Designing a minibinder against Psychromonas HslJ

The surface this binder covers on the heat-shock protein HslJ from Psychromonas spans several strands, their neighbouring loops and part of a helix, mixing acidic, polar and hydrophobic side chains. The binder has 72 residues and lays two helices across it.

Target sequence: MKTVKAITLILSSVILGACTAETQIIPQEVKIEQLQHNWKLTHVDNIQLATVINSTLTIDPQNKSTGNLGCNNFIGKAEFSDNQLRITDMANTRKMCDELKNGVEMDVTSVLSDWSNVMVDQDSLIIGNNKHSLTYQLLKTVN

Starting binder sequence: QKLSKKERRRRQARRLMKMLRNMKKAFRKRAEYYLKGSGLSPEEQEAQLKANEKFLKEQKKKMRRYIKSLLQ

Predicted starting complex, target first:
């Protein structure tokens, strides 16, 4: 980038952040509506999951939550406060899976069932606390 | 709301900084666990480890930027 010549662009680039590529995002408070989508878990503690793991999180417009913890399916209620998320009133299926799926479920449950920080970046959702972090990717509807 | 917007952002930043400090430790524990149960060949495991390290670096950078923005 021609940083030196940017001086003369000052007048024409009053849109500031420009030196920061507009993607210098001034954070806005996370709103629950940004979470009211279908999400697929891609990473736990920043490790990509094996493709056999199909863990999901859906939050609907009434904050009912459904999905898969890694092994078992769940339903519950999404609560959001102070940029943190918690799923309460969880009811799960009770099947047995292999060690990997059960381990994922344990970690996912420990994050979702307790107040956890939320970061949203367009199509990516990070939910985490001091124990684990979860990275989700938005599942877009195919039309 | 009793806390100002600036005070809420500082609290959020402090919580995220704690997560950031823990990311390397959590990453090491998780990497061993997942690779052991993965069924991947040795070559696939090495490639996955490199990809995971790259992802971790990028996520840490993103989180640092976000924390910095909260504190401005």
């Amino acid at each position: 980038m021609k940083t030196v010549k940017a001086i003369t662009l000052i007048l024409s680039s009053v849109i500031l952040g420009a030196c920061t590529a507009e993607t210098q995002i001034i954070p806005q408070e996370v709103k629950i509506e940004q979470l009211q989508h279908n999400w697929k878990l891609t990473h736990v503690d920043n490790i990509q999951l094996a493709t056999v793991i199909n863990s999901t999180l859906t939050i609907d417009p009434q904050n009912k939550s459904t999905g898969n913890l890694g092994c078992n399916n769940f339903i519950g209620k999404a609560e959001f406060s102070d940029n943190q998320l918690r799923i309460t009133d969880m009811a799960n299926t009770r099947k047995m899976c292999d060690e990997l799926k059960n381990g994922v479920e344990m970690d996912v449950t420990s994050v979702l069932s307790d107040w956890s920080n939320v970061m949203v970046d367009q199509d990516s959702l990070i939910i985490g606390n001091n124990k684990h972090s979860l990275t989700y990717q938005l599942l877009k509807t195919v039309n | 709301q009793k806390l100002s917007k600036k005070e809420r952002r500082r609290r959020q930043a402090r919580r995220l900084m704690k997560m950031l400090r823990n990311m390397k430790k959590a990453f090491r524990k998780r990497a061993e666990y997942y690779l052991k149960g993965s069924g991947l060949s040795p070559e696939e495991q090495e490639a996955q480890l490199k990809a995971n390290e790259k992802f971790l670096k990028e996520q840490k950078k993103k989180m640092r930027r976000y924390i910095k923005s909260l504190l401005q």

All structures here are computer models, and every effect on binding is predicted from them rather than measured. Each round alters the reference, meaning the best design so far, and substitutions always refer to the binder.

1. Problem: What does p.Arg11Gly, in the first helix, do to the starting design? Solution: Predicted binding is about the same, so the reference stays. Glycine gives up the salt bridge to target Asp82. New contacts elsewhere, including binder Lys18 against target Asn130, may compensate.

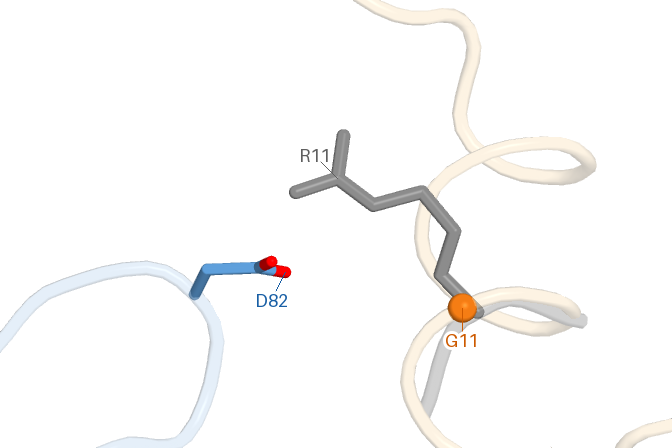
p.Arg11Gly beside target Asp82, with the old side chain gray, the new one orange and target residues blue. The close-ups each come from a single predicted structure, whose polar contacts are dashed; the description keeps to bonds found in a majority of the models.

2. Problem: How does p.Met19His, further along that helix, fare? Solution: It leaves predicted binding much as it was and is dropped. Methionine rests on target Asn117 and Gly128. Histidine keeps the latter contact and hydrogen-bonds to target Ser133 and the Asn129 backbone, apparently an even trade.

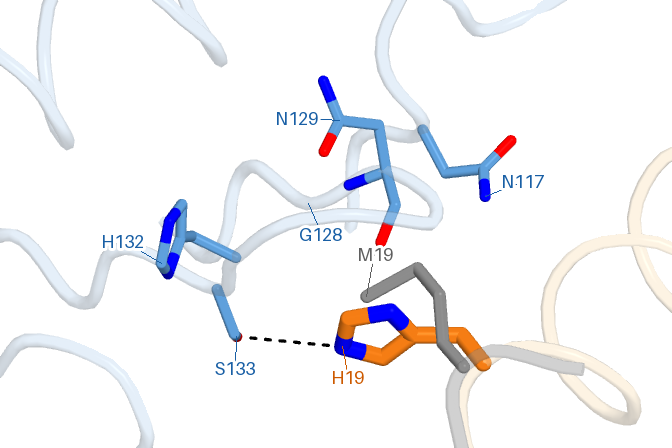
p.Met19His with target Asn117, Gly128, Asn129 and Ser133.

3. Problem: What follows from p.Gln12His in the first helix? Solution: Predicted binding is stronger, and this becomes the reference. Both side chains lie against target Asn83, but histidine moves the hydrogen bond from that loop residue to the backbone of target Val118, in a strand. The rigid ring may suit this partner, though binder Gln59 also gains a hydrogen bond to target Thr135, while binder Arg15 loses one to target Asn117.

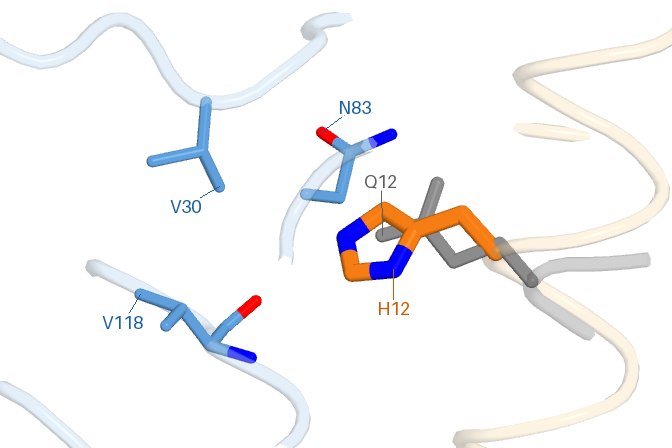
p.Gln12His with target Val30, Asn83 and Val118.

4. Problem: What happens when p.Phe27Met/p.Tyr34Met replaces two rings in the first helix? Solution: Predicted binding hardly moves, and neither substitution is kept. Binder Met27 still covers target Asn46 and Ile47, while binder Met34 retains target Leu100 but loses Ile47. Flexible, hydrophobic methionine seems a passable stand-in here.

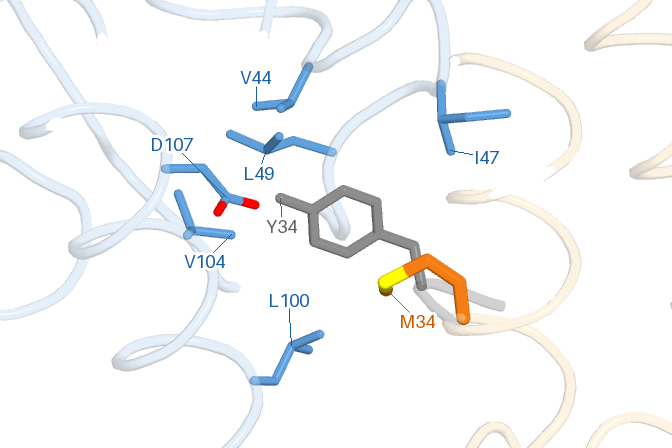
p.Tyr34Met with target Val44, Ile47, Leu49, Leu100 and Val104.

5. Problem: How does p.Phe27Met/p.Arg30Ile compare with the reference? Solution: Predicted binding is weaker, so the pair is discarded. Binder Arg30 forms salt bridges with target Asp45 and Asp107, whereas isoleucine reaches only target Ile47. This time binder Met27 has no lasting contact. Lost charge pairing is a plausible cause, but lost packing may share the blame.

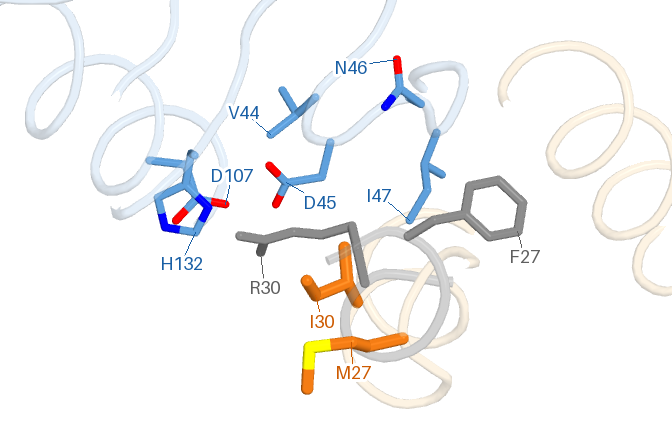
p.Phe27Met/p.Arg30Ile with target Asp45, Asn46, Ile47 and Asp107.

6. Problem: What is the effect of p.Met19Gln? Solution: There is little change in predicted binding, and the reference stands. Glutamine stays against target Gly128 and replaces packing on target Asn117 with a hydrogen bond. Together with round 2, this suggests that the position accepts polar side chains of similar size.

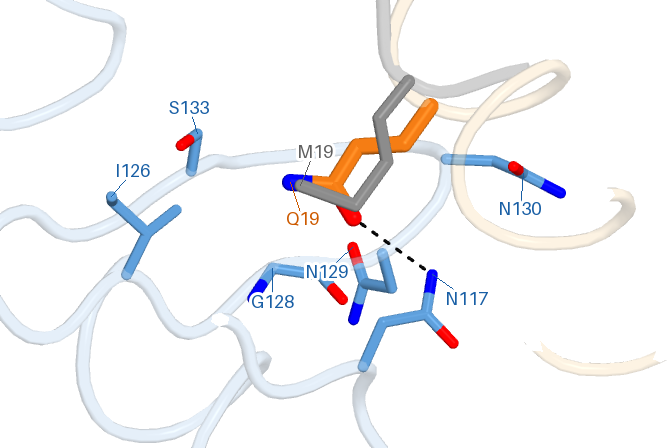
p.Met19Gln with target Asn117 and Gly128.

7. Problem: In the second helix, what does p.Gln59Asn/p.Tyr66Leu do? Solution: Predicted binding stays level, and the pair is set aside. Binder position 59 switches its hydrogen bond from target Thr135 to Asn46. Leucine cannot make tyrosine's hydrogen bond to the target Gln28 backbone, but nestles against target Ile26, Gln28 and Met119. Binder His12 also loses its backbone bond, perhaps offset by new packing from binder Leu16.

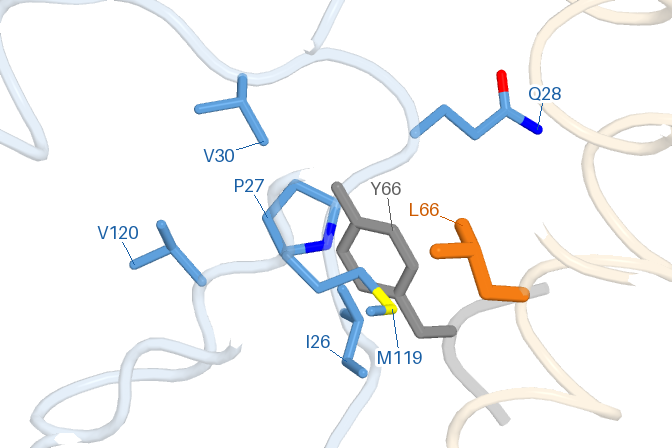
p.Tyr66Leu with target Ile26, Gln28 and Met119.

8. Problem: What comes of p.Gln72Phe at the binder's C-terminus? Solution: Predicted binding is essentially unchanged, so glutamine remains. Neither side chain holds a contact with the target, which probably leaves the ring nothing to contribute.

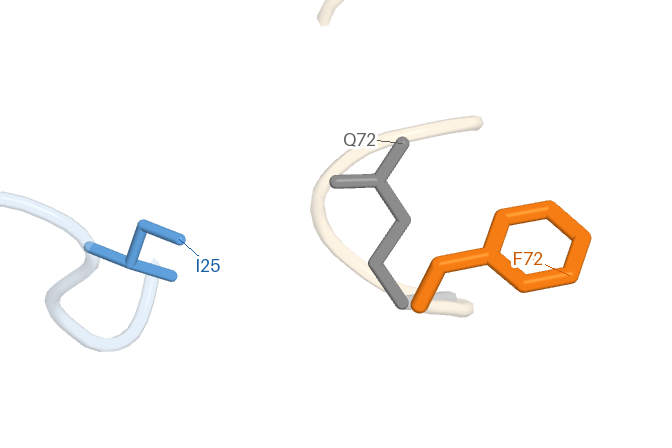
p.Gln72Phe with target Ile25.

9. Problem: How does p.Tyr33Phe/p.Asn52Asp, with one substitution in each helix, fare? Solution: The pair gives stronger predicted binding and is carried forward as the reference. Binder Tyr33 only grazes the target helix, whereas phenylalanine settles onto its Glu99, Leu100 and Gly103. Binder Asp52, like asparagine, touches target Ile47 and hydrogen-bonds to the target Gln48 backbone. Removing the hydroxyl may let the ring sit closer, but neither substitution is tested alone.

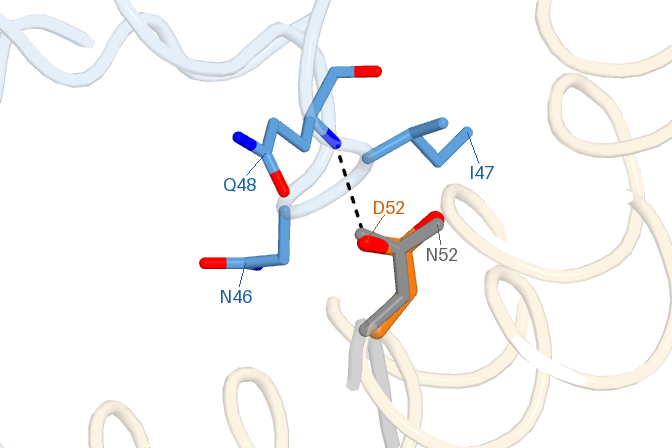
p.Asn52Asp with target Asn46, Ile47 and Gln48.

10. Problem: What does p.Phe27Leu do? Solution: It weakens predicted binding, and phenylalanine stays. The ring spans target Asn46 and Ile47, while leucine meets only Ile47. Reach across this loop seems to matter, since methionine keeps both contacts in the neutral round 4 and loses them in round 5.

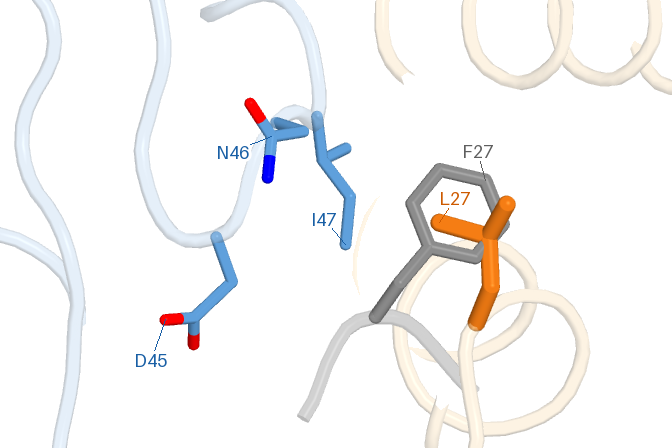
p.Phe27Leu with target Asp45, Asn46 and Ile47.

11. Problem: What is the result of p.Arg15Ile/p.Phe33Asp in the first helix? Solution: Predicted binding comes out weaker, and the reference holds. Isoleucine keeps arginine's contact with target Asn117 but loses the salt bridge and backbone hydrogen bond to target Asp82, along with packing on Gln84. Binder Asp33 lets go of the target helix, whose Glu99 may repel it. Either change could be responsible.

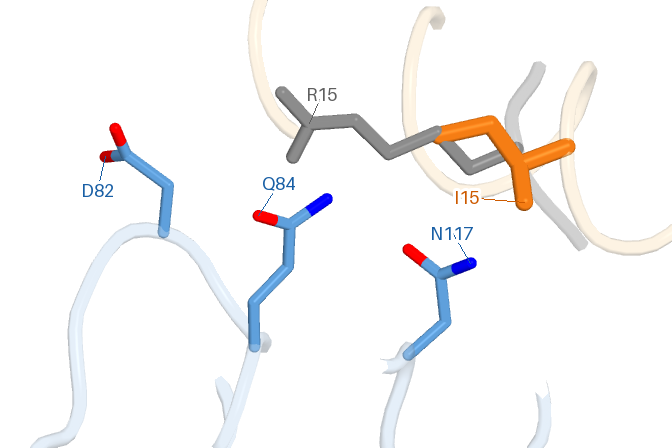
p.Arg15Ile with target Asp82, Gln84 and Asn117.

12. Problem: How does the design respond to p.Arg8Ala, early in the first helix? Solution: Predicted binding is similar, and arginine is retained. Its salt bridge to target Glu29 disappears, and alanine merely brushes that residue. A charge pair near the edge of an interface may add little because water competes for both partners.

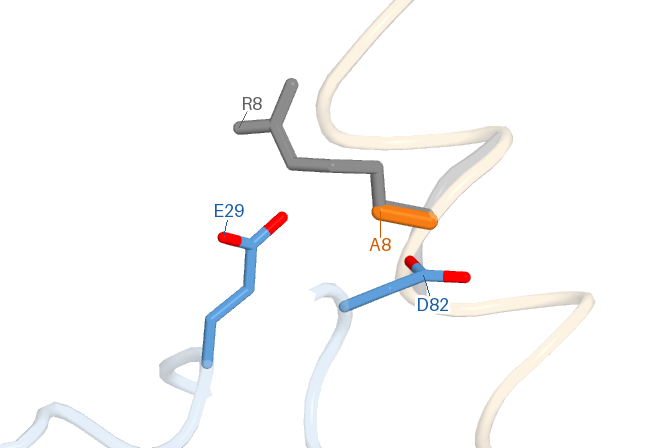
p.Arg8Ala with target Glu29 and Asp82.

13. Problem: What about p.Asp52Ser/p.Tyr66Gln in the second helix? Solution: No real difference in predicted binding emerges, so the reference is kept. Serine reproduces aspartate's contacts with target Ile47 and Gln48. Glutamine still leans on target Met119 and shifts the backbone hydrogen bond from target Gln28 to Val120, seemingly an equivalent arrangement.

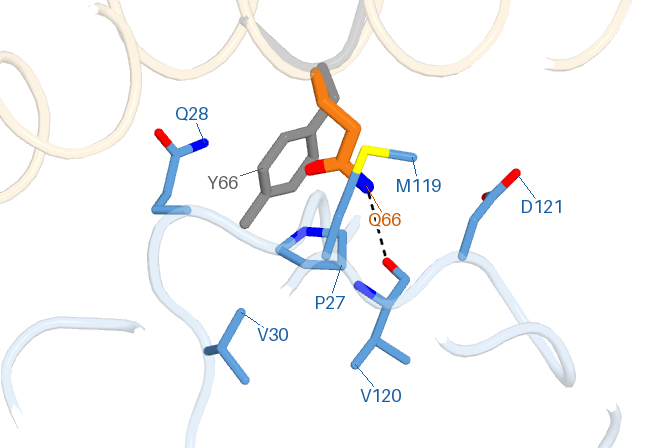
p.Tyr66Gln with target Gln28, Met119 and Val120.

14. Problem: Where does p.Arg9Ile/p.Leu56Lys, which alters both helices, leave the design? Solution: Predicted binding is weaker, and both are dropped. Binder position 9 still touches target Glu29, and position 56 still touches target Asn46. Contacts shift elsewhere, including around target Asp45, but they do not clearly explain the result.

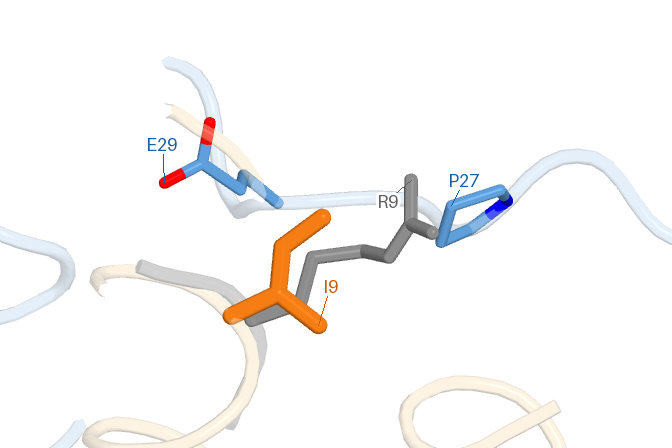
p.Arg9Ile with target Pro27 and Glu29.

15. Problem: What does p.Phe55Thr do in the second helix? Solution: Weaker predicted binding follows, so it is not adopted. Phenylalanine lies against target His43 and Asn46, whereas threonine scarcely reaches His43. The small polar side chain probably leaves this patch uncovered.

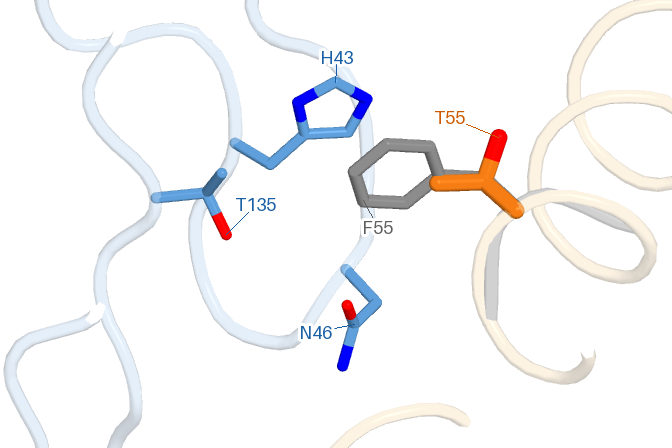
p.Phe55Thr with target His43, Asn46 and Thr135.

16. Problem: How does p.Gly37Arg/p.Asp52Asn compare? Solution: Predicted binding is about equal, and the reference is unchanged. In the first helix, arginine adds a salt bridge to target Glu99 and presses on Glu99 and Leu100, where glycine makes only faint contact. Binder Phe33 loses its packing on those same residues, so gain and loss may cancel. Binder position 52 keeps its contacts.

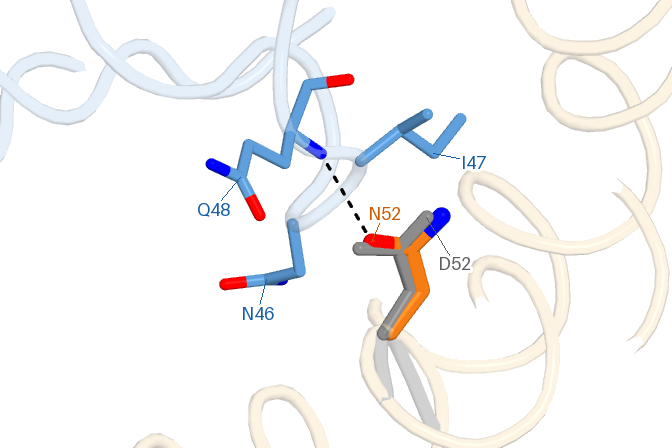
p.Asp52Asn with target Asn46, Ile47 and Gln48.

The best design overall is that of round 9, carrying p.Gln12His/p.Tyr33Phe/p.Asn52Asp. Its predicted binding is far stronger than that of the starting design, and its interface is modelled with confidence.

Final binder sequence: QKLSKKERRRRHARRLMKMLRNMKKAFRKRAEFYLKGSGLSPEEQEAQLKADEKFLKEQKKKMRRYIKSLLQ

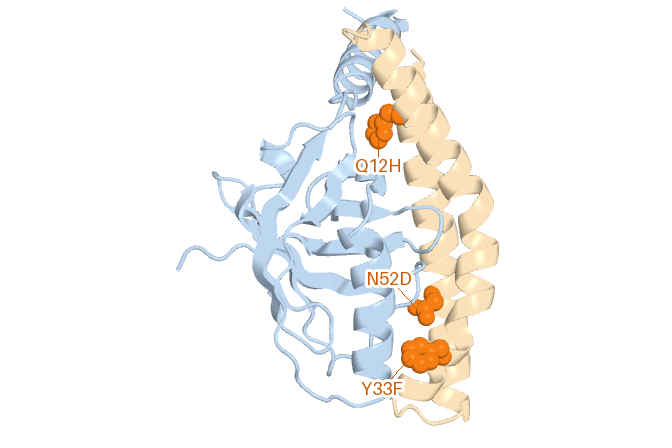
The final complex, with the target pale blue, the binder pale orange and side chains that differ from the start as orange spheres.

For this target, the predictions favor large hydrophobic side chains around its His43, Asn46 and Ile47, supplied by binder Phe27 and Phe55. They also favor histidine at binder position 12, within reach of the target Val118 backbone. Paired substitutions suggest, less directly, a nonpolar ring at binder position 33 against the target helix, and arginines at binder positions 15 and 30 facing target Asp82 and Asp107. A small polar residue at binder position 52 can supply the hydrogen bond to the target Gln48 backbone.

Binder positions 8, 11, 19, 66 and 72 tolerate the replacements tried. The predictions argue against shrinking binder Phe27 to leucine or Phe55 to threonine, and against combinations that remove binder Arg15 or Arg30, place an acid at position 33, or join Ile9 with Lys56.